Binder design against the YbaB/EbfC family nucleoid-associated protein from Glycomyces: which mutations help?

Target sequence: MSEDSAEEMRGKAKAIERIAVELRAEAISEGGAVRVVAGAADSIWELDLRLNAFELSGVELGELIVETIKDANRKAGAEMAEQAGQIMGREISPESFDGTPERIEREEEQR
Starting binder, the first parent: SERLQRLWIEAQVLFAQWINAGSDRALKAELKRAARRLRRAYEREKPDFGPASRRTARKIERLMEFMEEEMEAD

A model of the two together, with the target as the first chain:
């Protein structure tokens, strides 16, 4: 790889790291009871509940929190892939940023 | 504060995990510890809350009550 290509790749890597640190995505549950702001790698930066959330049963609230976190993580992964793809000049899969350290055979497309 | 927000998020995540795991004993123990840490941090910072933080304080108190009621019913 030429010196210009190496320098370009270092610049792209820096840009991707900056986006990963700064990226945020928001999901709000139906009815507004739960709001989650997620960052890269399944990080959670905000998890807000409206007071009416406590009118739900424990099961209802627990399921709603998990669902909303998953929604926020999906949005963050998709946004990260889109921005990283623009920096790299090619399309990058959102699954690359879902943050799960499990085996790749579990991916849905491998049924 | 950053610590209080982190403990607030941690408690909710553990609560949701415990509920979805069907009242797993290990998760319940982790939830009890997380709830205790949240309560301690909240009580330490509560005197510094201004009027703009009253809704946040109410939410933290309601979460702690809600989690304890669910754990007791278990």
């Amino acid at each position: 790889m030429s010196e210009d290509s190496a320098e370009e790749m270092r610049g792209k890597a820096k840009a991707i790291e900056r986006i990963a640190v700064e990226l945020r995505a928001e999901a709000i549950s139906e009815g507004g009871a739960v709001r989650v702001v997620a960052g890269a790698a399944d990080s959670i930066w905000e998890l807000d509940l409206r007071l009416n959330a406590f009118e739900l049963s424990g099961v209802e609230l627990g399921e709603l929190i998990v669902e909303t976190i998953k929604d926020a993580n999906r949005k963050a992964g998709a946004e990260m892939a889109e921005q990283a793809g623009q920096i790299m000049g090619r399309e990058i899969s959102p699954e690359s940023f879902d943050g799960t350290p499990e085996r790749i055979e579990r991916e849905e497309e491998q049924r | 504060s950053e610590r209080l927000q982190r403990l607030w998020i941690e408690a909710q995540v553990l609560f949701a995990q415990w509920i979805n795991a069907g009242s797993d004993r290990a998760l319940k123990a982790e939830l009890k510890r997380a709830a205790r840490r949240l309560r301690r941090a909240y009580e330490r910072e509560k005197p510094d809350f201004g009027p703009a933080s009253r809704r946040t304080a109410r939410k933290i108190e309601r979460l702690m009550e809600f989690m304890e009621e669910e754990m007791e019913a278990d």

All structures here are modelled, and whether a mutation strengthens, weakens or preserves binding is likewise computed, not measured.

1. Does p.Arg58Gln improve, impair or maintain binding? Arg58 is on the binder's helix 3, where its side chain lies against the target's Leu51. The mutation swaps a long, positively charged side chain for a shorter, neutral one. Binding is predicted to be maintained, so the parent stays as it is. Gln58 still rests against Leu51. Leu51 is nonpolar, so the positive charge probably adds little here.

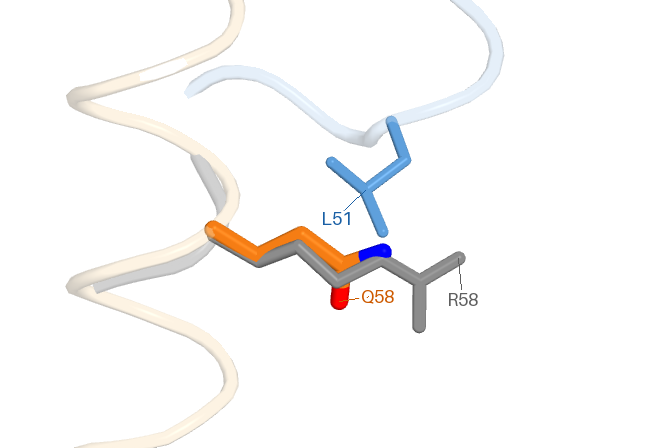
Close-up of p.Arg58Gln, with the old side chain in gray, the new one in orange and the target's Leu51 in blue. These views use one predicted model apiece and draw its polar contacts as dashes; a bond that most other predictions lack is treated as absent in the text.

2. True or false: with p.Ala26Arg, the binder no longer binds the target as well as the parent. Ala26 is on the binder's helix 2 and has no steady contact with the target. False, by prediction: the mutant binds about equally well, and the parent is kept. Arg26 finds no steady contact either. Elsewhere, the binder's Asn20 gains a hydrogen bond to the backbone of the target's Gly62, with no clear effect on the ranking. A side chain that doesn't reach the target probably has little to offer it directly.

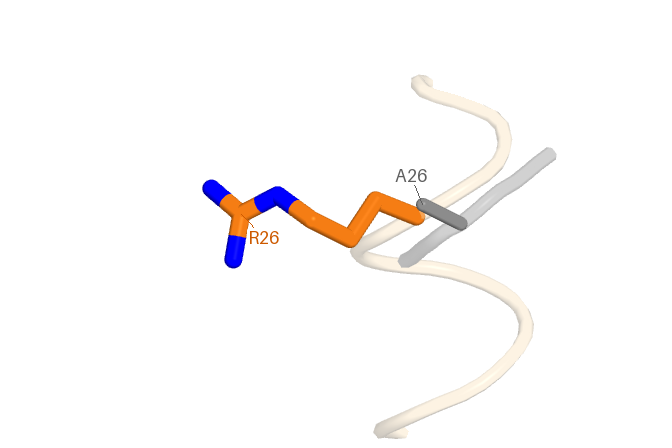
Close-up of p.Ala26Arg, where no target residue is close enough to be drawn.

3. Does p.Phe66Gln make this binder a better binder? Phe66, on helix 3, sits against the target's Phe54, Gly58 and Leu61. The mutation replaces a nonpolar aromatic ring with a polar amide. No, a far worse one, according to the prediction, and the parent remains. The model doesn't settle on a trustworthy placement for the mutant, so its new contacts can't be read. The likely reason is that a polar side chain is a poor substitute for a greasy one beside Phe54 and Leu61.

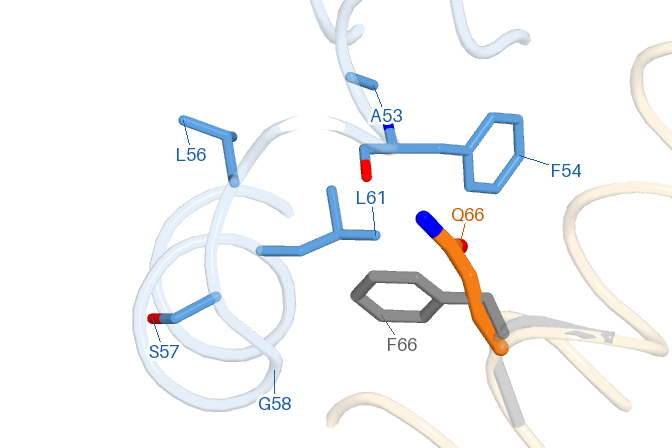
Close-up of p.Phe66Gln, with the mutant laid onto the earlier design's pose near the target's Phe54, Gly58 and Leu61.

4. Does p.Gln12Ala give this binder better affinity for the target than the parent has? Gln12, on helix 1, touches the target's Leu47 and Leu49, and its side chain hydrogen-bonds to the backbone of Leu47. Alanine is small and nonpolar and can't make that bond. Yes, the predicted affinity is better, and this mutant becomes the new parent. Ala12 keeps only the contact with Leu47. The binder's Asn20 gains a hydrogen bond to the backbone of Gly62 and Phe66 reaches Ser57, while Ile9 loses Leu47. Perhaps a small nonpolar residue simply suits these leucines better than a polar one, enough to outweigh the lost bond.

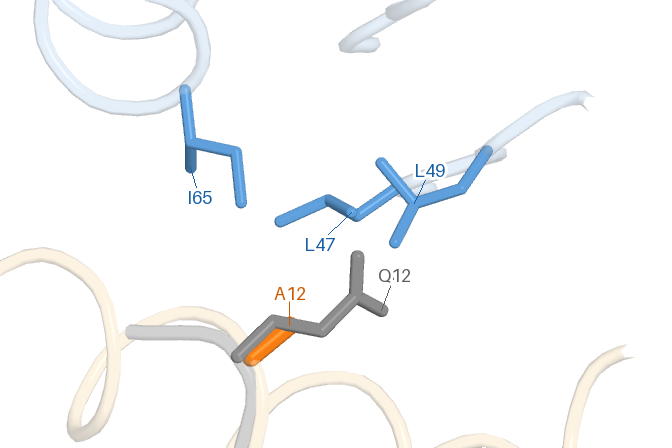
Close-up of p.Gln12Ala beside the target's Leu47, Leu49 and Ile65.

5. Which direction does binding move with p.Gln5Arg? Gln5, near the start of helix 1, hydrogen-bonds through its side chain to the backbone of the target's Trp45. Arginine is longer and positively charged, but can also form hydrogen bonds. Nowhere, by prediction; binding stays flat and the parent is unchanged. Arg5 makes the same kind of bond to Trp45, which probably explains why so little changes.

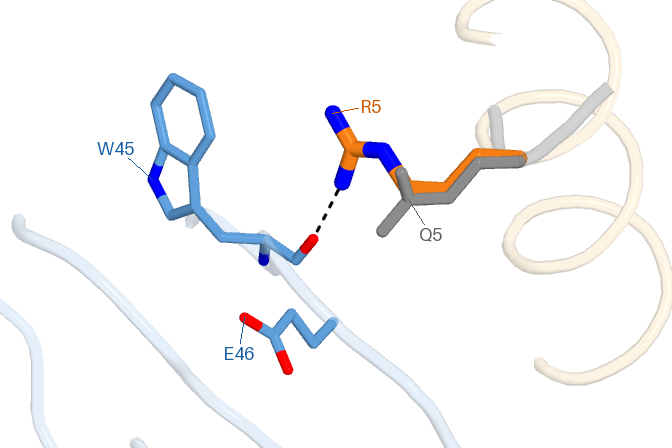
Close-up of p.Gln5Arg beside the target's Trp45 and Glu46.

6. Does p.Ile9Ser improve, impair or maintain binding? Ile9, on helix 1, lies against the target's Ile44 and Glu46. Serine is much smaller and carries a polar hydroxyl. Binding is predicted to be severely impaired, so the mutation is dropped. Ser9 has only a marginal contact with Leu47, and those with Ile44 and Glu46 are gone. The loss of nonpolar bulk is the likely cause.

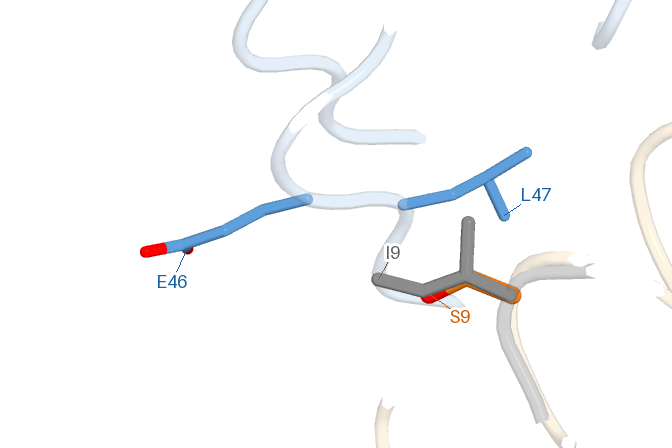
Close-up of p.Ile9Ser beside the target's Glu46 and Leu47, with the old binder laid onto the new pose.

7. True or false: with p.Leu63Tyr, the binder no longer binds the target as well as the parent. Leu63, on helix 3, rests against the target's Phe54. Tyrosine is larger, aromatic and carries a hydroxyl. True, by prediction: the mutant binds far less well, and the parent stands. Yet Tyr63 touches both Leu49 and Phe54, while the binder's Phe15 gains Gly62 and Phe66 gains Leu56. Asn20 loses its hydrogen bond to Gly62. The contacts alone don't account for so large a drop; the extra bulk may be poorly tolerated.

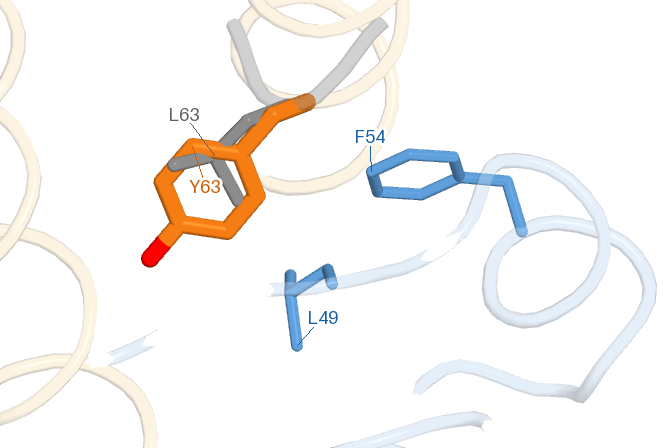
Close-up of p.Leu63Tyr beside the target's Leu49 and Phe54.

8. Does p.Leu63Val make this binder a better binder? The same Leu63, against Phe54, now gives way to a side chain that is still nonpolar but shorter. No, a far worse one, the prediction says, and the parent carries on. The model offers no reliable placement for the mutant, so there are no contacts to compare. With both a larger and a smaller residue faring badly, this position seems sensitive to side-chain size.

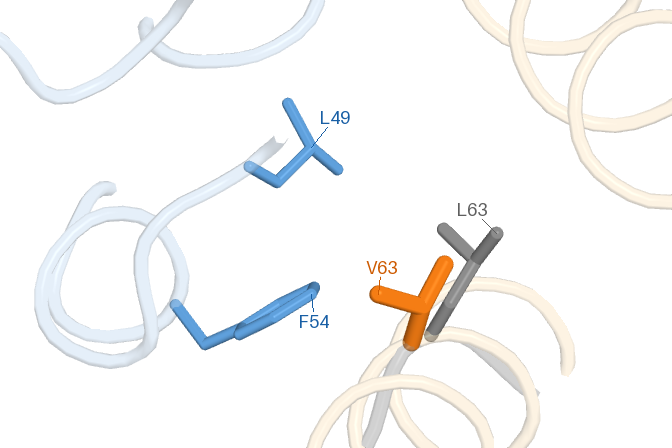
Close-up of p.Leu63Val, with the mutant laid onto the earlier design's pose near the target's Leu49 and Phe54.

9. Does p.Ala16Gly give this binder better affinity for the target than the parent has? Ala16, on helix 1, sits against the target's Gly62 and Ile65. Glycine removes its only side-chain carbon. Yes, the predicted affinity is better, and the mutant becomes the parent, now carrying p.Gln12Ala + p.Ala16Gly. Gly16 itself has only faint contact with Gly62 and Val66. Around it, Val13 gains Ile69 and Phe15 gains Gly62, but Ile19 loses Gly58, Phe66 loses Ser57 and Glu70 loses its hydrogen bond to the backbone of Gly58. Less bulk at position 16 may ease the fit, though this mixed exchange doesn't prove it.

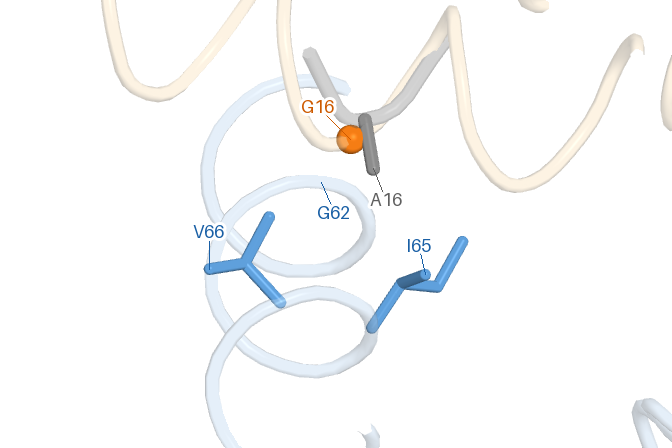
Close-up of p.Ala16Gly beside the target's Gly62, Ile65 and Val66.

10. Which direction does binding move with p.Glu70Gln? Glu70, on helix 3, touches the target's Gly58. Glutamine is about the same size but has no negative charge. Downward, by prediction, and the parent keeps its glutamate. Gln70 still touches Gly58, so the contacts don't explain the loss. Since charge is the main difference, the negative charge probably helps.

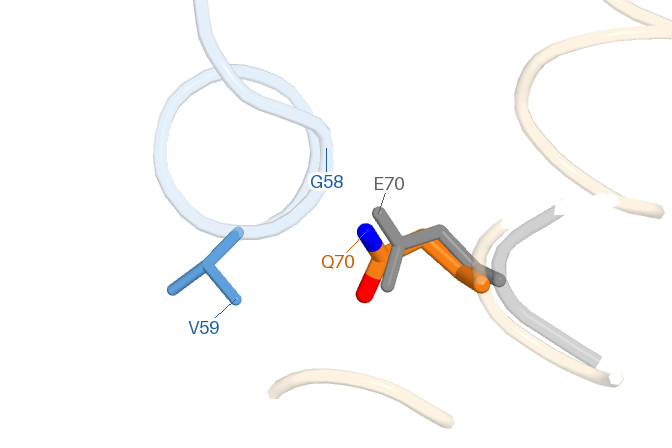
Close-up of p.Glu70Gln beside the target's Gly58 and Val59.

11. Does p.Ala12Arg improve, impair or maintain binding? Ala12, which entered with p.Gln12Ala, touches the target's Leu47. Arginine is long and positively charged. Binding is predicted to be badly impaired, so Ala12 stays. No dependable placement emerges for the mutant. A large charged side chain probably fits poorly beside the nonpolar Leu47.

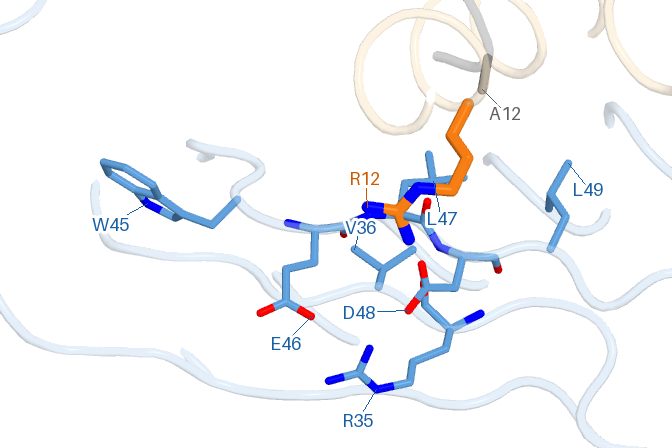
Close-up of p.Ala12Arg, with the mutant laid onto the earlier design's pose near the target's Trp45, Leu47 and Leu49.

12. True or false: with p.Phe66Leu, the binder no longer binds the target as well as the parent. Phe66 now touches the target's Phe54, Leu56, Gly58 and Leu61. Leucine is nonpolar too, but has no ring. False, by prediction; it binds about as well, and the parent is retained. Leu66 keeps only the contact with Gly58, so the thinner contacts don't show up in the ranking. Set beside the poor result for glutamine in an earlier parent, this suggests that nonpolar character matters more here than aromaticity.

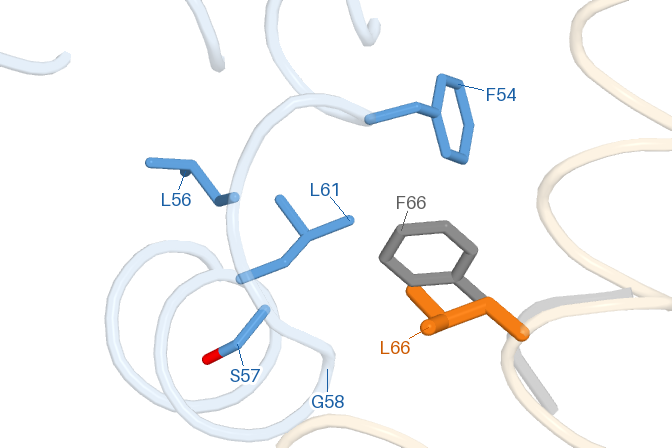
Close-up of p.Phe66Leu beside the target's Phe54, Leu56, Gly58 and Leu61.

13. Does p.Arg58Glu make this binder a better binder? Arg58 lies against the target's Leu51, and this mutation reverses its charge. No, it's predicted to be no different, and the parent is not replaced. Glu58 still rests against Leu51. Positive, neutral and negative side chains all rank alike here, so charge seems to matter little.

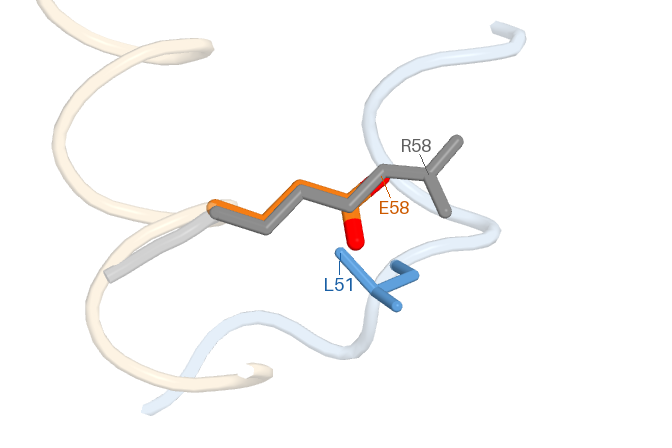
Close-up of p.Arg58Glu beside the target's Leu51.

14. Does p.Ala12Val give this binder better affinity for the target than the parent has? Ala12 touches Leu47; valine is also nonpolar but somewhat larger. No, the predicted affinity is about equal, and Ala12 is kept. Val12 reaches Leu47, Leu49 and Ile65. Gln5, Ile9 and Glu70 also gain contacts, while Val13 loses Ile69 and Lys59 loses Leu49. Those gains and losses may roughly cancel.

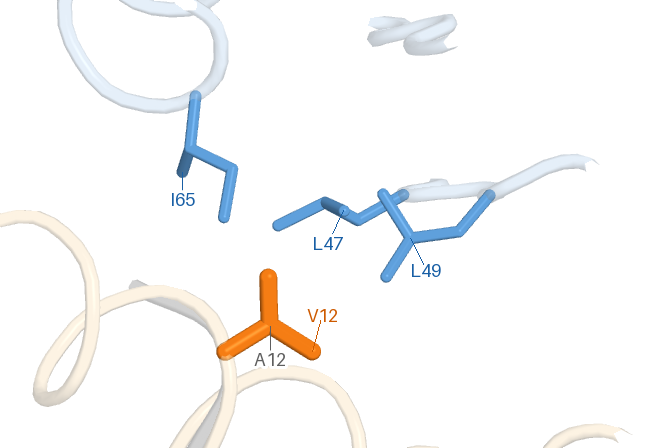
Close-up of p.Ala12Val beside the target's Leu47, Leu49 and Ile65.

15. Which direction does binding move with p.Arg55Glu? Arg55, on helix 3, rests against the target's Leu51, and the mutation turns its positive charge negative. Nowhere, by prediction; the parent remains. Glu55 also touches Leu51, and as at position 58, a nonpolar neighbor probably makes the sign of the charge unimportant.

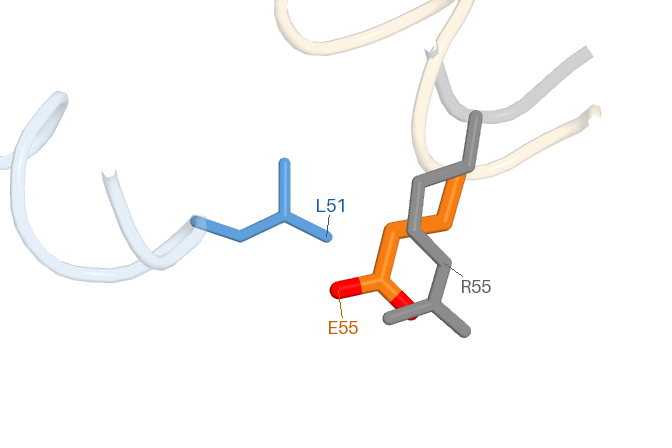
Close-up of p.Arg55Glu beside the target's Leu51.

16. Does p.Ile19Phe improve, impair or maintain binding? Ile19, on helix 1, touches the target's Val59 and Gly62. Phenylalanine is nonpolar as well, but bulkier and aromatic. Binding is predicted to be greatly impaired, so Ile19 stays. Phe19 touches Gly58 and Val59 but not Gly62, and the binder's Arg62 loses its hydrogen bond to the backbone of Phe54. The larger ring probably fits this spot poorly.

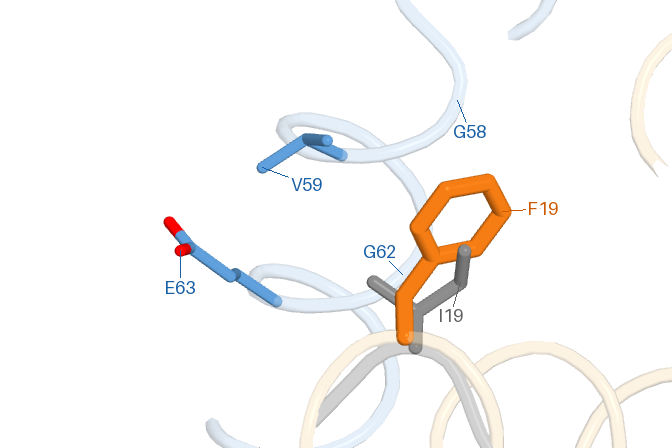
Close-up of p.Ile19Phe beside the target's Gly58, Val59, Gly62 and Glu63.

Which design comes out best? It is the parent carrying p.Gln12Ala + p.Ala16Gly, predicted to bind far better than the starting binder.

Final binder: SERLQRLWIEAAVLFGQWINAGSDRALKAELKRAARRLRRAYEREKPDFGPASRRTARKIERLMEFMEEEMEAD

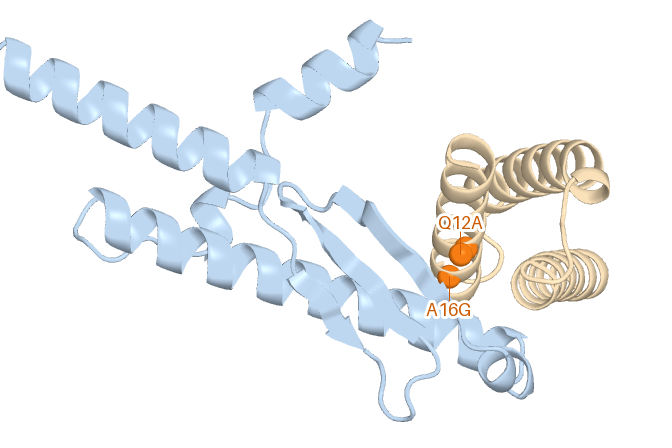
The whole final complex, with the target in pale blue, the binder in pale orange and the side chains that differ from the start as orange spheres.

What does this target want from a binder? The predictions favor two helices, 1 and 3, that set nonpolar side chains against its largely nonpolar surface. They favor isoleucine over serine at 9 and over phenylalanine at 19, and leucine at 63 over anything tried that is larger or smaller. Position 66 needs a nonpolar residue, either phenylalanine or leucine. Position 12 favors small and nonpolar, alanine or valine, and position 16 favors glycine over alanine. Glutamate is preferred at 70, for reasons the contacts leave open. Position 5 accepts glutamine or arginine, both able to hydrogen-bond to Trp45, while 55 and 58 tolerate either charge beside Leu51. Trp8 and Lys59 also make modelled contacts, including side-chain hydrogen bonds to the backbones of Leu47 and Leu49, but neither was varied. The things to avoid are polar replacements at 9 and 66, a long charged side chain at 12, and changes of size at 63.